# Designing a minibinder for a C_GCAxxG_C_C family protein

The target was a C_GCAxxG_C_C family protein from the Asgard group.

Target sequence: METDGELSFNCAESVIIKTRRDLQLDEIDTSCMQVASVLGGGIAGSGRVCGAVTGGVMCLGVLLGTTGTEIPAEFNRKRNQARNIIGRFLEDFATAWGTTTCRYLRAMDKGKREPAGTQRGEKNEGEFHCEEYVQWVFEWLKDYLNQ

Starting binder: RRRRRRRRRRRGSSEELRERLRTLRRLLRAVKYLYREAMEKKANGEAVSEEEIRDLINEILNTEYQIKQLRRALQ

Computed backbone of the complex, before any changes:
């Protein structure tokens, strides 16, 4: 139901907030938060691409994406370069965790406990925050920026 | 404190492939569990997306394929 006035951020929002704060990416603004707000739960709760992953893609987009103001040759070069880097990010994530799909990641985390006896009192934190994925994405971005 | 990556370089082949294989096996188990859960819901008359069922089947097949390829690479 209603929380006691504390905001509960999804995994995409968490990546955005952590990256802006800890990597000082001032280009991340309120519009980025608006976009991230609908990416939780694997894009609008659908269990698709993990919010930590889409949040990371947003950060890379802010760093590498096109603005629509470039001349055609520059536009194409920037887009292709950004896609190559994001592709590596996605491959690295999938290699580390097996998948980028939110519902599968959640199921893998539950399977780390007892197979059939998944604990009912598995913390009343309500939702799976993907904190280890958020941290992984943050570290990947940090490493990328230090190149 | 920054950690050097000395240890990871040593395992560019067999160890890295074995870790990947362990991860894929956990994924396969998880997706099969989700598939069984979806089929149980359907049998109980609950609404289950046909797209979701197809996605689960495809993920099982893709994961099994990847496991097979990694096992061959470890030979």

All structures and changes in binding described here are computed predictions, not measurements.

## 1. Positions 8 and 56

The first variant changed R to F at position 8, in a binder loop with no consistent target contact, and L to Y at position 56, where the leucine in helix 3 rested against target Y104. It was predicted to boost binding and became the best design so far. Y56 reached target R103 as well as Y104, while F8 made no regular contact. The broader aromatic surface may have helped, but the mutations were not tested separately.

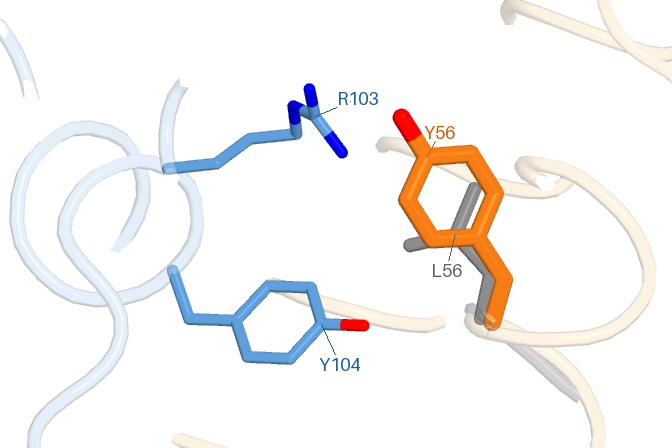
L to Y at position 56 beside target R103 and Y104, with the old side chain in gray, the new one in orange and target residues in blue. Throughout, dashed lines are the polar contacts of just the one model drawn; the text counts only contacts that most of the models share.

## 2. Positions 20, 24, 26 and 30

Helix 2 received R to I at position 20, L to F at 24, R to K at 26 and A to S at 30. R20 had hydrogen-bonded to the target backbone at A94 and T95, and R26 to that of M108. L24 grazed target G98, and A30 sat against A107 and M108. A much weaker binder was expected. F24 pressed on G98 and S30 bonded to the M108 backbone, but both arginines' hydrogen bonds were gone. That loss, or a polar serine in a nonpolar spot, could have contributed.

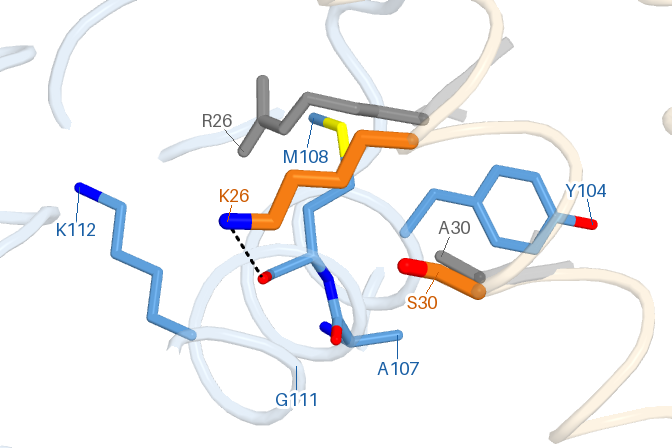
R to K at position 26 and A to S at 30, near target A107, M108 and K112.

## 3. Position 34

L to N at position 34 replaced a helix 2 leucine lying across target R103, Y104 and A107. This alone was predicted to diminish binding sharply, and the complex could not be modelled reliably. A short, polar amide was probably a poor cover for that patch.

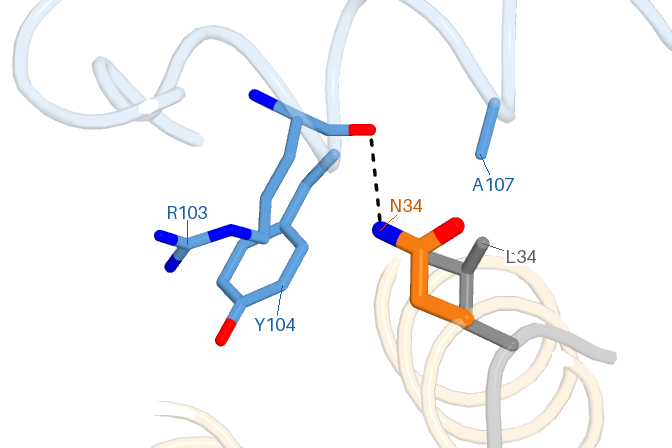
L to N at position 34, with target R103, Y104 and A107.

## 4. Positions 27, 51, 55 and 59

This variant combined L to W at position 27, E to R at 51, D to I at 55 and E to R at 59. L27 nestled among target G98, T99, Y104 and M108. In helix 3, E59 leaned on Y104, D55 brushed it and E51 had no regular partner. Predicted binding fell steeply, leaving no trustworthy arrangement to inspect. Tryptophan may have been too bulky, and the added positive charge may have repelled target R48 and R103.

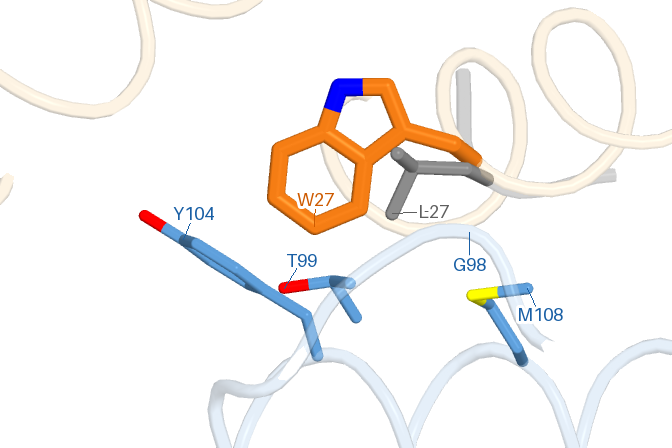
L to W at position 27 among target G98, T99, Y104 and M108.

## 5. Position 31

V to L at position 31 enlarged a helix 2 side chain touching target Y104. Predicted binding was essentially unchanged, and valine stayed. Leucine made the same contact, suggesting that either aliphatic residue could serve.

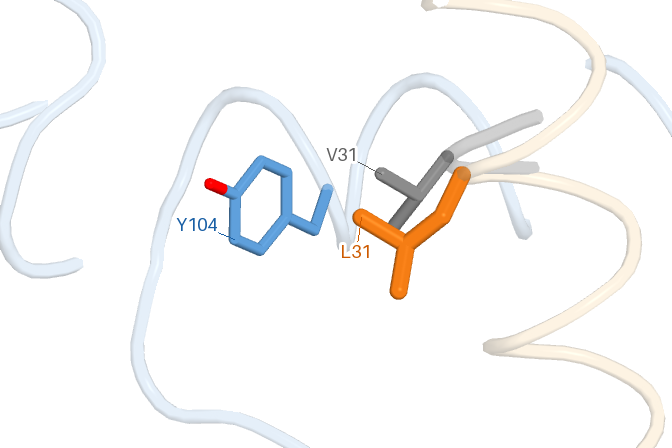
V to L at position 31 beside target Y104.

## 6. Positions 26, 27, 30 and 59

Next came R to H at position 26, L to F at 27, A to R at 30 and E to V at 59. The original residues together covered the target's G98, T99, Y104, A107, M108 and K112. The variant was expected to be a far weaker binder, with no dependable placement on the target. Crowding at positions 27 and 30 was plausible, though no single mutation could be blamed.

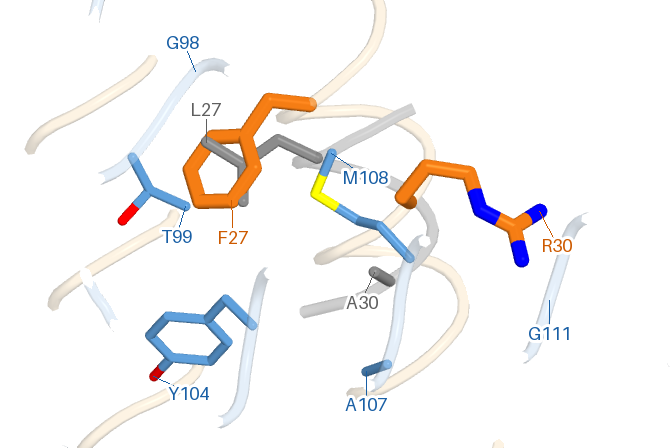
L to F at position 27 and A to R at 30, near target T99, Y104, A107 and M108.

## 7. Position 27

L to I at position 27 changed only the branching of the side chain between target G98, T99, Y104 and M108. It was predicted to diminish binding greatly. Isoleucine kept the other neighbors but lost Y104, and binder R26 no longer lay near target K112. Since the two isomers are similarly hydrophobic, this site apparently selected for leucine's shape.

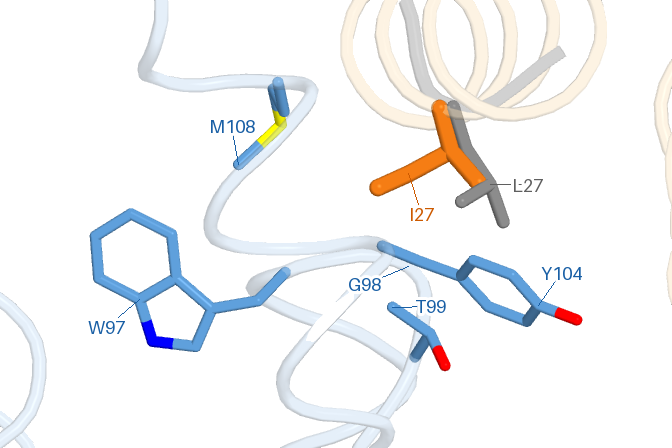
L to I at position 27, with target G98, T99, Y104 and M108.

## 8. Positions 50 and 55

Helix 3 took E to D at position 50, which had no consistent target contact, and D to E at 55, which skimmed target Y104. The prediction hardly moved, and neither was kept. E55 only grazed R103 and Y104, and D50 found no partner, as might be expected of peripheral swaps that preserve charge.

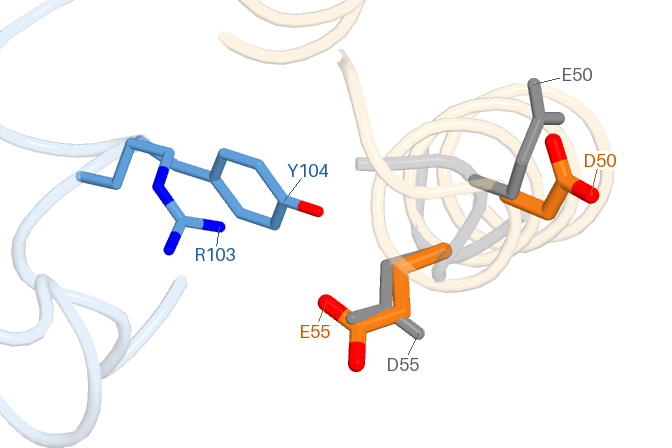
E to D at position 50 and D to E at 55, with target R103 and Y104.

## 9. Position 59

E to M at position 59 removed a binder carboxylate beside target Y104. The expectation was a weaker binder. Methionine still lay against the ring, so the contacts did not explain the decline. Negative charge may have suited the neighborhood of target R103.

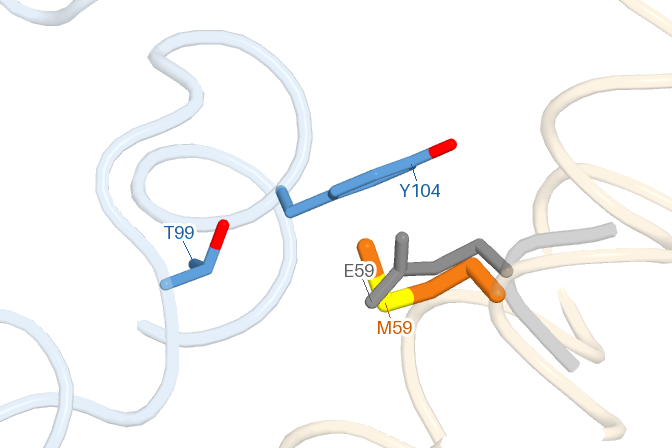
E to M at position 59 near target T99 and Y104.

## 10. Position 23

T to I at position 23 altered the helix 2 residue resting on target W97. It had little predicted effect and was set aside. Isoleucine kept that contact while binder L27 lost touch with target G98, so extra hydrophobicity seemed to bring no net benefit.

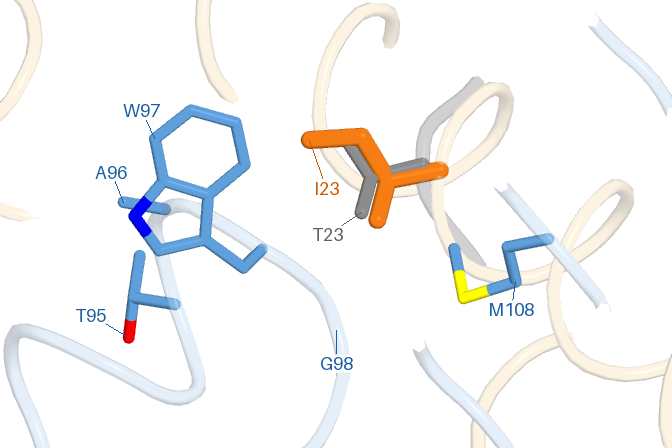
T to I at position 23 beside target W97 and G98.

## 11. Positions 20 and 31

R to S at position 20 removed the arginine bonded to the target backbone at A94 and T95, and V to Y at 31 replaced the valine against target Y104. The pair was predicted to diminish binding severely, and the binder's placement became uncertain. Serine may have been too small to cover T95, or tyrosine too large beside Y104.

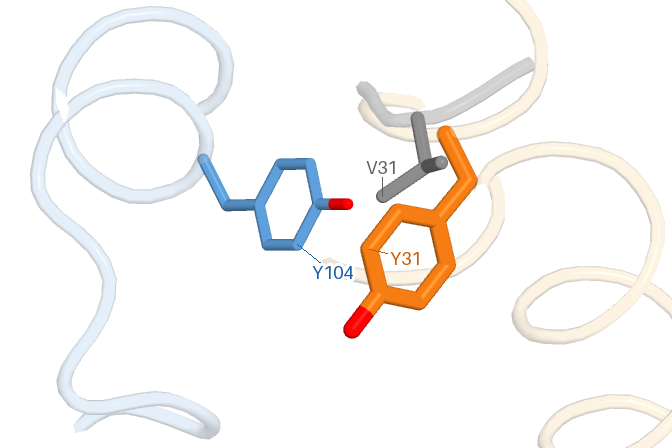
V to Y at position 31 next to target Y104.

## 12. Positions 20, 23, 26 and 71

This variant carried R to Y at position 20, T to I at 23, R to E at 26 and R to K at 71. R20 and T23 had contacted the target's A94, T95 and W97, while R71 had no regular contact. R26 bonded to the backbone of target M108 but sat near the like charge of K112.

A stronger binder was expected, and all these mutations passed into the best design so far. Y20 lay on T95, I23 lay on W97, and E26 formed a salt bridge with K112, although binder L27 lost G98. Turning repulsion into attraction plausibly outweighed the lost hydrogen bonds, but the charge reversal was not isolated. I23 alone had been neutral.

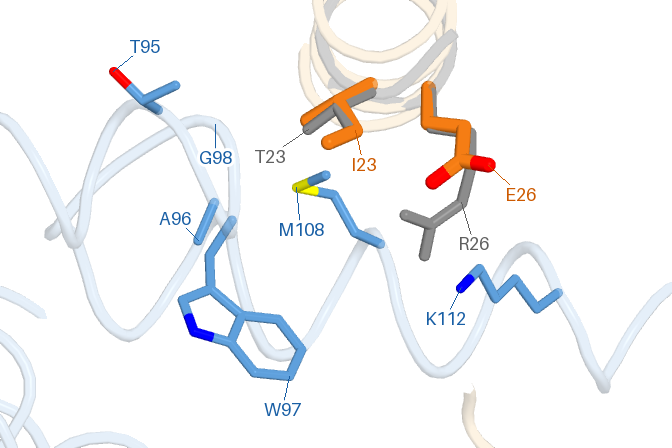
T to I at position 23 and R to E at 26, with target W97, M108 and K112.

## 13. Position 56

Y to D at position 56 replaced the binder's ring against target R103 and Y104 with a short acid. This was predicted to boost binding and gave the new best design so far. D56 formed a salt bridge with R103 and hydrogen bonds with Y104, including one involving backbone. Binder E51 also paired with target R48, and binder D55 gained a backbone hydrogen bond with Y104. Charge and hydrogen bonding apparently served this position better than aromatic packing.

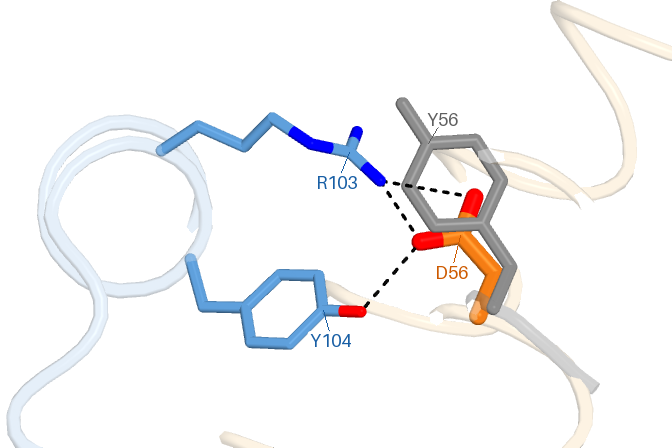
Y to D at position 56, with target R103 and Y104.

## 14. Position 34

L to Y at position 34 put an aromatic residue in place of the leucine on target R103, Y104 and A107. A much weaker binder was expected. Y34 kept those neighbors and bonded to the R103 backbone, but binder D55 and D56 lost their backbone hydrogen bonds with Y104. The larger ring may have nudged helix 3 out of position.

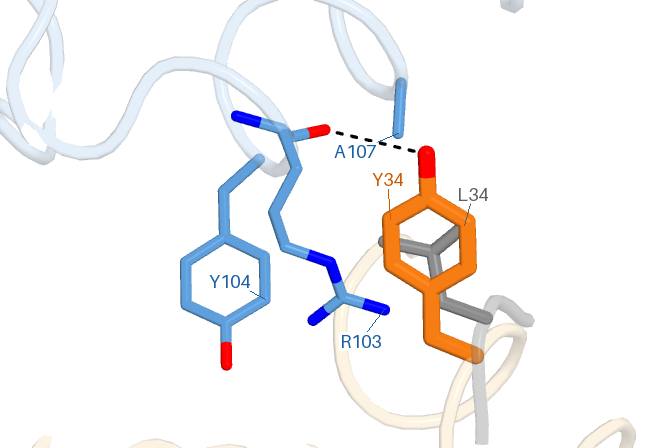
L to Y at position 34 against target R103, Y104 and A107.

## 15. Positions 4, 7, 20 and 30

R to G at positions 4 and 7 accompanied Y to D at 20 and A to F at 30. Neither arginine consistently touched the target, whereas Y20 rested on its T95 and A30 on A107 and M108. The set was predicted to diminish binding substantially. D20 only just reached T95, while F30 extended to target G111. Lost packing at 20, crowding at 30 or added flexibility from the glycines could each have mattered.

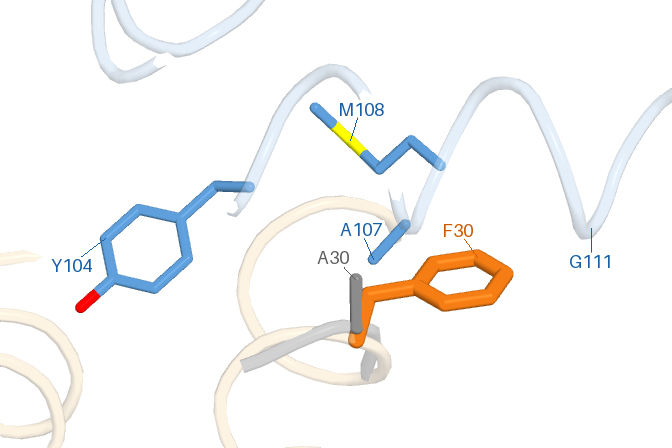
A to F at position 30 near target A107, M108 and G111.

## 16. Positions 26, 34, 52 and 55

The mutations were E to V at position 26, L to Q at 34, E to I at 52 and D to L at 55. E26 by now only grazed target M108, and L34 covered R103, Y104 and A107. E52 held R103 through a salt bridge and a backbone hydrogen bond, and D55 had a backbone hydrogen bond with Y104.

The variant was expected to be a far weaker binder. V26 and D56 gained packing on target M108 and Y104, respectively, and L55 kept its bond. However, Q34 lost Y104 and I52 scarcely reached R103, and these losses were the likeliest causes.

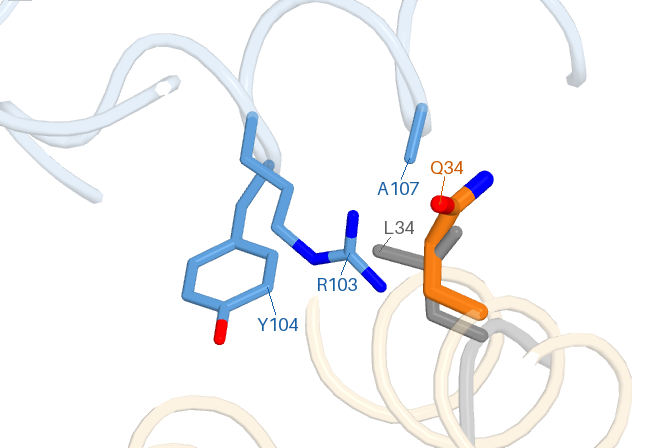
L to Q at position 34, with target R103, Y104 and A107.

## 17. Position 55

D to L at position 55, the binder residue with a backbone hydrogen bond to target Y104, was tested alone. Predicted binding stayed level, and aspartate was retained. L55 preserved the bond, although binder D56 lost its own backbone bond with Y104. The side chain at 55 seemed unimportant, pointing to the other mutations as the cause of the previous decline.

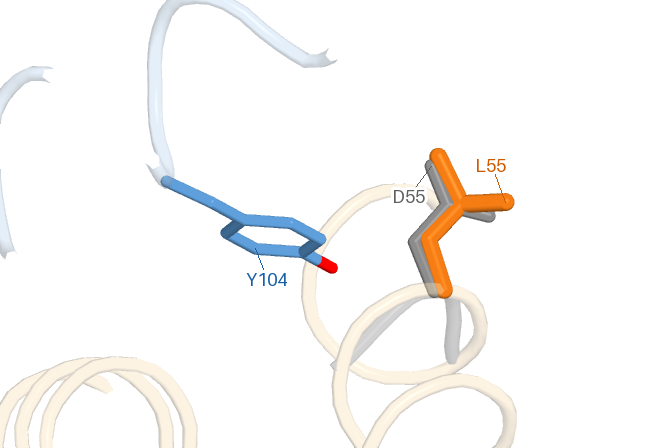
D to L at position 55 beside target Y104.

## The final design

The best design overall was variant 13: RRRRRRRFRRRGSSEELREYLRILRELLRAVKYLYREAMEKKANGEAVSEEEIRDDINEILNTEYQIKQLKRALQ

It differed from the start at F8, Y20, I23, E26, D56 and K71, and was expected to be a much stronger binder, with a confidently modelled interface. In this model, binder F8 lay against target E139, W140 and D143, contacts not seen when it was introduced. L27 again touched target G98, while the salt bridge from E26 to target K112 was not evident.

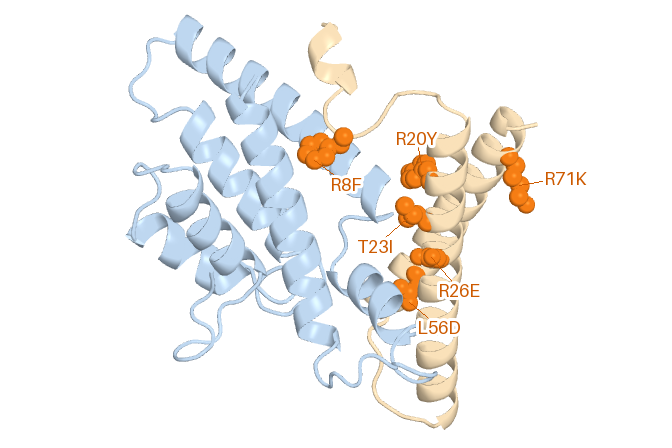
The final complex, with the target in pale blue, the binder in pale orange and side chains that differ from the start as orange spheres.

## What the target wants

The predictions favored closely fitted nonpolar side chains on binder helix 2, around target Y104, A107 and M108. Leucine was preferred at 27, where even isoleucine was costly, and at 34, where polar and aromatic replacements fared badly. Position 31 accepted valine or leucine. Alanine looked safest at 30, although its replacements all came with other mutations. Y20 and I23 covered target T95 and W97, with threonine serving equally well at 23.

On helix 3, the predictions favored acids facing target R48, R103 and Y104. The clearest support was for D56 and E59, with E51 and E52 adding salt bridges, while position 55 was tolerant. They argued against bulk at 27, 30, 31 and 34, against stripping acids from 52 and 59, and, more tentatively, against positive charge near target K112.